# Changing a minibinder against CheX, trial by trial

The target was the chemotaxis protein CheX from a Planctomycetaceae bacterium.

Target sequence: MTIDTSTMRQIISNVFDEMLGMPTAPLPDPCDDIVCERIVAAIRITGALDKQVVVEAPSQAAISIAETMFACSADELTEEEILDAVGEVVNMIGGNVKGMFEGDSKLSLPDVSEDNGPLNPPAGSEQAVTLVSGQPVLVWWQDLCAASV

Starting binder: RRRRRRRRRLARRMLEIFEERYSSLIKKLERSEDSKGSSEIIAKIEKLIELFKIYFEDYAEQA

The predicted pose of the binder on its target:
Amino acid sequence: MTIDTSTMRQIISNVFDEMLGMPTAPLPDPCDDIVCERIVAAIRITGALDKQVVVEAPSQAAISIAETMFACSADELTEEEILDAVGEVVNMIGGNVKGMFEGDSKLSLPDVSEDNGPLNPPAGSEQAVTLVSGQPVLVWWQDLCAASV
Amino acid sequence: RRRRRRRRRLARRMLEIFEERYSSLIKKLERSEDSKGSSEIIAKIEKLIELFKIYFEDYAEQA
């Protein structure tokens, strides 16, 4: 079972635009700056599906997501709230992926961390980059059995 | 434990977001003066309900 990029882009738009009211757009050329400081949230879908979905949100995008979810300004947010907001985004994306396919699948809880290294999605993963309220957000996904060494 | 409490708080926030967006769409529907505009707003409401239903069903399974 595969998720094509156009389907994932629709799922990303459903979560950010439709549910959260955060406009999405294609990444403009030559926009290339996904900054190294970012929040990384991963979820696993197991059972009938066997996939990992990962959201990598630059700190600025993560703060904007948290401002929307908690209805407060950046200076009122805690670090934990910012991480939780990105974790909830990957949970929503994972739920939409699970809902697309027949069969019994389970979502894991999100695993959320900070990262400031280079972007390096695994070889063989599929990727979509979306502007969310003007900030680039990366989503990549892969089969769990294909996880790198 | 603290993770579950924070996640429960987020789910409450998601319900409030749904209520705000739903209320906004209902107000737009009440102001709509033609059938095409009303049909487009109704489609947006139906999509909103579907997406949040998926979210809350998944939340219940994880809880």

All structures and binding effects here came from computation, not from measurement.

## Trial 1

The starting binder, the first incumbent, received R to N at position 2, R to V at position 13 and R to S at position 21. The predicted result was a large loss of binding.

On the binder's first helix, R13 had hydrogen-bonded to the backbone of target M69 and rested against target F70, while R21 had bonded to the backbone of target E18. Binder R2 had no regular partner. The variant could not be placed reliably. Losing two long hydrogen-bond donors was a plausible cause, but no change was tested alone.

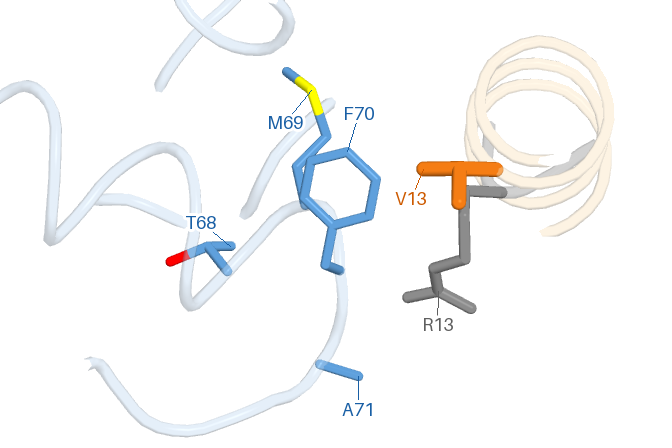
R to V at position 13 near target T68, M69, F70 and A71, with the old side chain gray, the new one orange and target residues blue. Only one of the repeated predictions is pictured each time, with dashes for its possible hydrogen bonds; only those that persist from model to model count as bonds in the text.

## Trial 2

With K to F at position 47, predicted binding went down sharply.

On the second helix, lysine had only grazed target N14 and E18, whereas phenylalanine lay against both. New contacts formed elsewhere, but binder L51 left those same two residues and binder F52 left target M19. The rigid ring may have gained its place at its neighbours' expense.

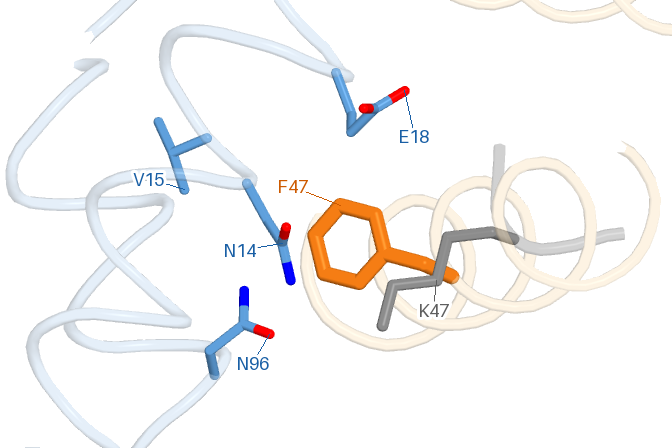
K to F at position 47, with target N14, V15, E18 and N96.

## Trial 3

In this binder, R to Q at position 3, R to H at position 21 and Y to P at position 55 greatly reduced predicted binding.

Binder R3 and R21 had bonded to the target backbone at P110 and E18, respectively. Binder Y55 had hydrogen-bonded to target E88 and covered target M92. No dependable pose emerged afterwards. Proline removed the ring and probably disturbed the second helix, though its share of the loss was unknown.

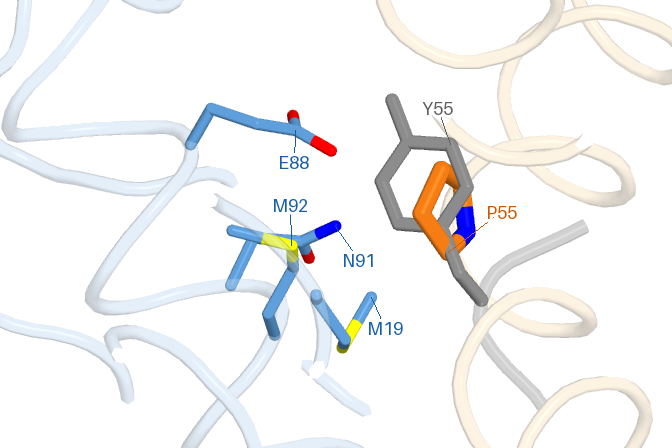
Y to P at position 55, with target M19, E88, N91 and M92.

## Trial 4

What R to L at position 3, L to V at position 51 and I to W at position 54 did to modelled binding was weaken it greatly.

The tryptophan spread over target N96, G99 and M100, and the valine traded target E18 for N96. Leucine could not reproduce the hydrogen bond to target P110, and binder R9 lost its salt bridge to target E81. The added packing apparently could not repay these polar losses.

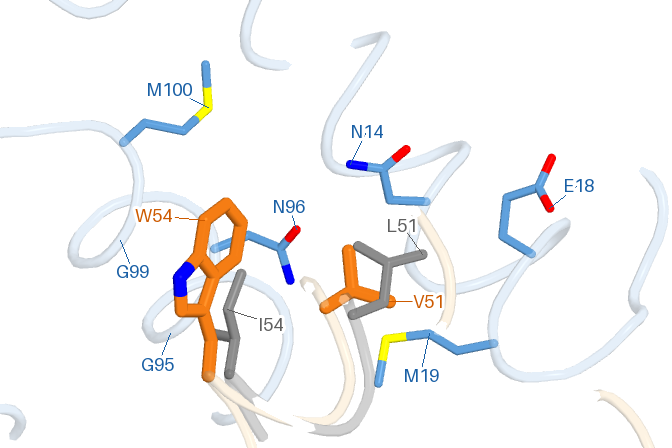
L to V at position 51 and I to W at position 54, with target N14, E18, M19, G95, N96, G99 and M100.

## Trial 5

The binding prediction for K to R at position 44, K to L at position 47 and Q to R at position 62 was a gain. This design became the incumbent.

Binder R44 formed a salt bridge with target E18, where lysine had found no steady partner. Binder L47 also leaned on E18, and this time binder F52 stayed on target M19. Binder R62 preserved glutamine's hydrogen bonds to target N91 and the S108 backbone, and its packing against L107 and L109. Elsewhere, binder R21 added a bond to the backbone of target D17, and binder R7 moved from target E88 to L109. Fuller engagement of E18 may have helped, but the credit belonged to the three changes together.

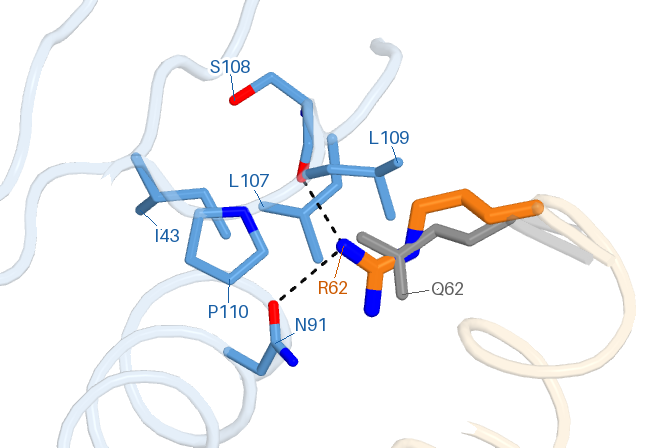
Q to R at position 62, with target I43, N91, L107, S108, L109 and P110.

## Trial 6

With R to E at position 6, R to M at position 21 and L to V at position 47, predicted binding fell steeply.

Binder R6 had formed salt bridges with target E80 and D84, which would be expected to repel a glutamate. Methionine could not donate R21's hydrogen bonds, and valine had less reach toward target E18. Without a trustworthy pose, these explanations remained inferences.

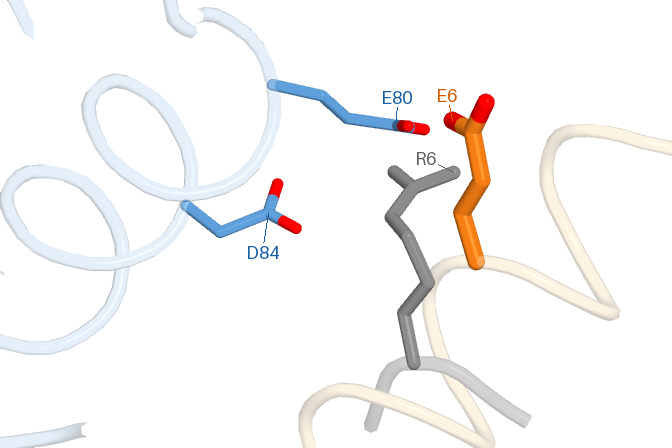
R to E at position 6, with target E80 and D84.

## Trial 7

In this binder, M to L at position 14 did not appreciably alter predicted binding, and the incumbent stayed.

Leucine kept methionine's contact with target M92 and added target E88. One medium-sized hydrophobic side chain seemed to serve about as well as the other.

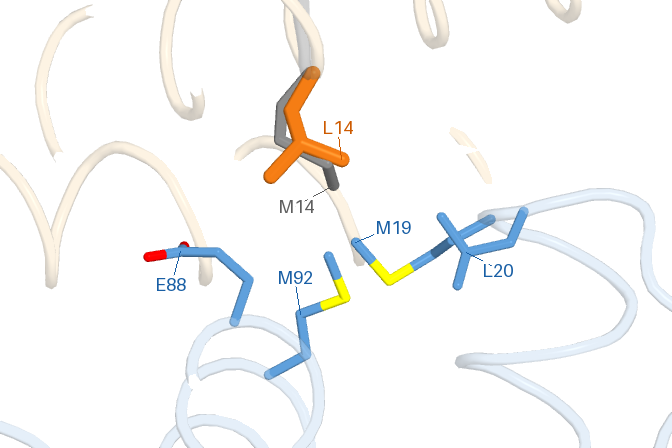
M to L at position 14, with target M19, L20, E88 and M92.

## Trial 8

The computed effect of R to Q at position 9, R to Q at position 21 and F to M at position 52 was to weaken binding.

Binder Q9 lost the salt bridge to target E81 and only brushed target F70. Binder Q21 held the target backbone at E18 but released D17, while binder M52 still met target M19. The shorter, neutral glutamines apparently did only part of the arginines' work, although the methionine could also have contributed.

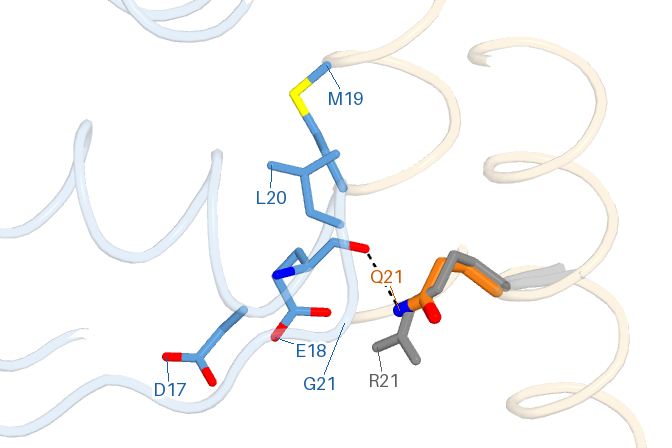
R to Q at position 21, with target D17, E18, M19, L20 and G21.

## Trial 9

The prediction for R to Y at position 21 was a large loss of binding.

Tyrosine hydrogen-bonded to target E18 and lay against E18 and M19, replacing arginine's bonds to the D17 and E18 backbone. The binder shifted, separating its F52 from target M19 and its R7 from target L109. This single change suggested that the site suited a flexible, positive donor, able to reach backbone carbonyls near the end of a target helix.

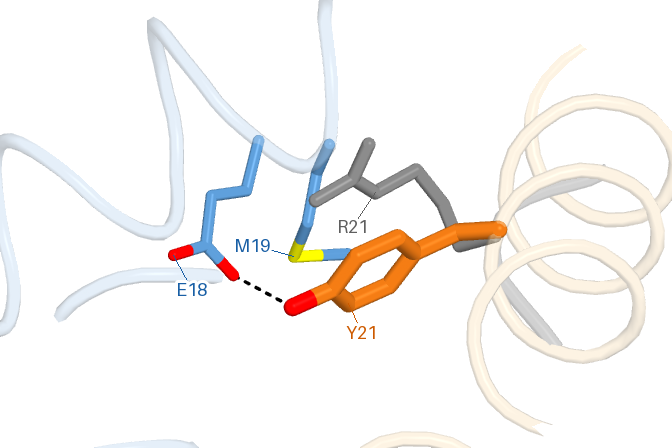
R to Y at position 21, with target E18 and M19 and the old binder laid onto the new pose.

## Trial 10

With R to W at position 21, R to L at position 44 and D to L at position 58, expected binding dropped far below the incumbent's.

Three charged side chains became hydrophobic. That removed R21's means of gripping the target backbone, along with the salt bridges from binder R44 to target E18 and from binder D58 to target K98. The variant's placement was too uncertain to read new contacts.

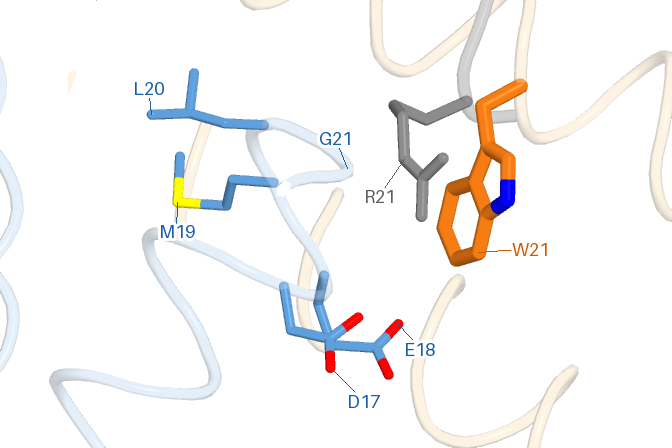
R to W at position 21, laid onto the earlier design's pose, with target D17 through G21.

## Trial 11

In this binder, L to A at position 10 boosted predicted binding, and the variant became the incumbent.

Leucine had touched target F70, D84 and E88. Alanine kept only E88, while binder M14 gained target M69. A small, helix-favoring residue may have let the first helix settle better, or spared the target's acids a bulky hydrophobic neighbour. The contacts alone did not establish why.

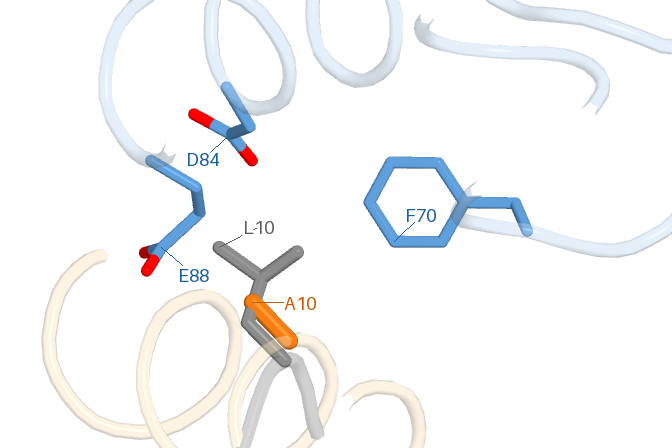
L to A at position 10, with target F70, D84 and E88.

## Trial 12

What I to E at position 26 did to predicted binding was leave it about as it was.

Neither side chain made lasting contact with the target, which probably explained why a new charge was tolerated here on the first helix. The change was not kept.

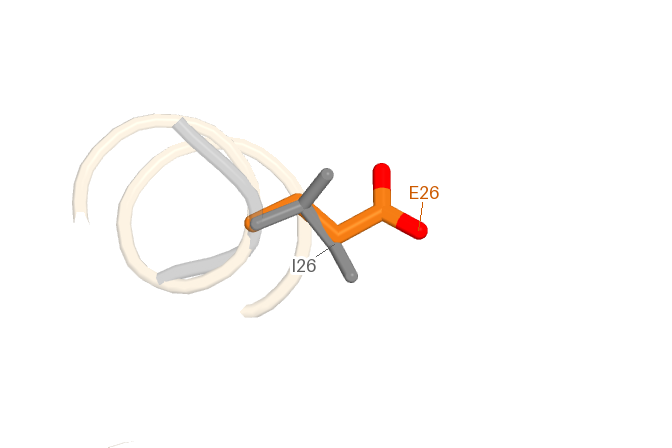
I to E at position 26, with no target residue close enough to draw.

## Trial 13

The binding prediction for M to L at position 14, S to A at position 39 and E to K at position 57 was essentially no change, so the incumbent stood.

Binder position 14 exchanged target L20, M69 and M92 for E88, while positions 39 and 57 stayed out of contact. Binder R21 lost its bond to target D17, suggesting that this particular bond was dispensable.

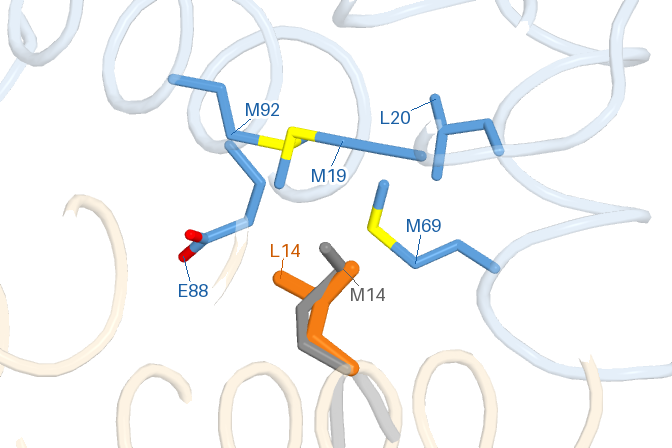
M to L at position 14, with target M19, L20, M69, E88 and M92.

## Trial 14

With R to M at position 2, R to P at position 7 and R to G at position 21, modelled binding went down greatly.

Binder position 2 swapped a salt bridge with target E80 for a backbone-to-backbone bond with target V112. Position 7 moved from target L109 to D84 and E88, and the glycine held nothing. Binder R6 abandoned target E80 and D84 for E88 and N91. Proline and glycine both tend to destabilize helices, so the first helix may have lost its proper seating.

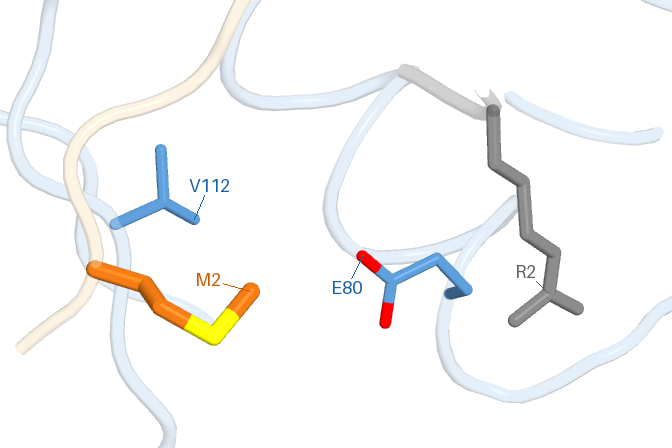
R to M at position 2, with target E80 and V112 and the old binder laid onto the new pose.

## Trial 15

In this binder, R to A at position 31 made little difference to predicted binding and was not carried forward.

This position lay outside the interface before and after. Binder M14 slipped off target M69 at no evident cost, which argued against that contact alone explaining the gain in trial 11.

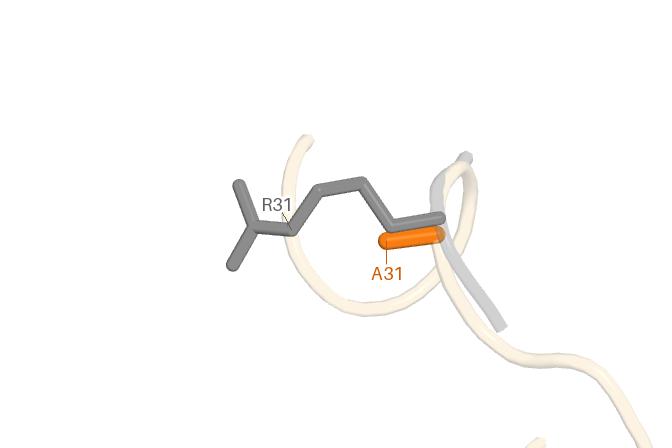
R to A at position 31, with no target residue near enough to show.

## Trial 16

The computed effect of R to V at position 62 was to weaken binding severely.

Arginine had hydrogen-bonded to target N91 and the S108 backbone while lying along L107 and L109. Valine merely skimmed L109. Salt bridges gained by binder R7 and E61 did not compensate. Since glutamine had made the same contacts as arginine, length and hydrogen bonding were probably what valine lacked.

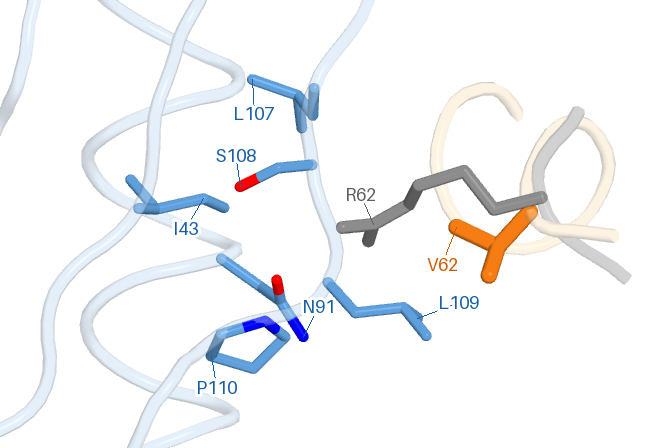
R to V at position 62, with target I43, N91, L107, S108, L109 and P110.

## Trial 17

The prediction for E to P at position 61 was a large loss of binding.

Glutamate had only a glancing contact with target K98, and proline had none, a difference that seemed too small to explain the result. More likely, proline distorted the second helix beside binder R62. Distant contacts also disappeared, including the salt bridge from binder R2 to target E80.

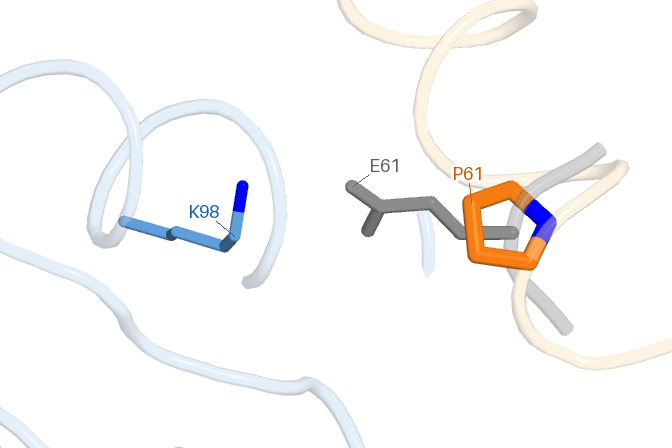
E to P at position 61, with target K98.

## The resulting design

The best design was the incumbent from trial 11, predicted to bind far better than the start, with a confidently modelled interface. It carried L to A at position 10, K to R at position 44, K to L at position 47 and Q to R at position 62.

Final binder: RRRRRRRRRAARRMLEIFEERYSSLIKKLERSEDSKGSSEIIARIELLIELFKIYFEDYAERA

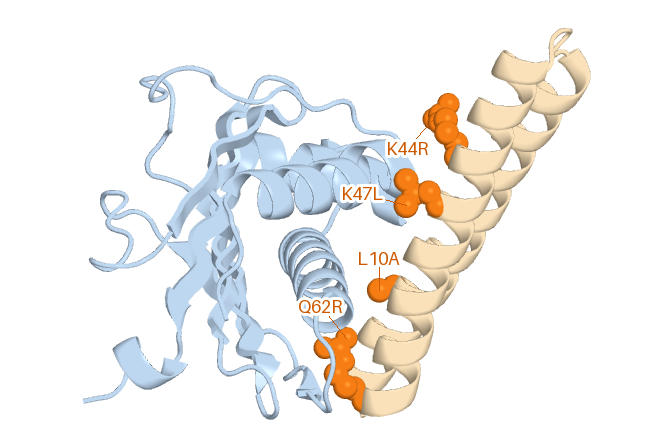
The final complex, with the target pale blue, the binder pale orange and side chains that differ from the start as orange spheres.

## What CheX wanted from a binder

On the first helix, the predictions favored arginines: binder R2, R6 and R9 faced the acidic target patch of E80, E81 and D84, while binder R3, R13 and R21 bonded to the target backbone. Of these, only R21 was tested alone. Position 10 did better with alanine than leucine, and position 14 accepted methionine or leucine.

On the second helix, the favored design set R44 and L47 against target E18, hydrophobic L51 and F52 against target M19, Y55 against target E88 and M92, and D58 against target K98. Position 62 called for a long hydrogen-bond donor reaching target N91 and S108.

The predictions disfavored aromatic rings at binder positions 21 and 47, a short hydrophobic residue at 62, proline in either helix, and combinations that stripped away charged interface residues. Changes outside the interface made little predicted difference, and extra contacts offered no assurance of a gain when they displaced existing ones.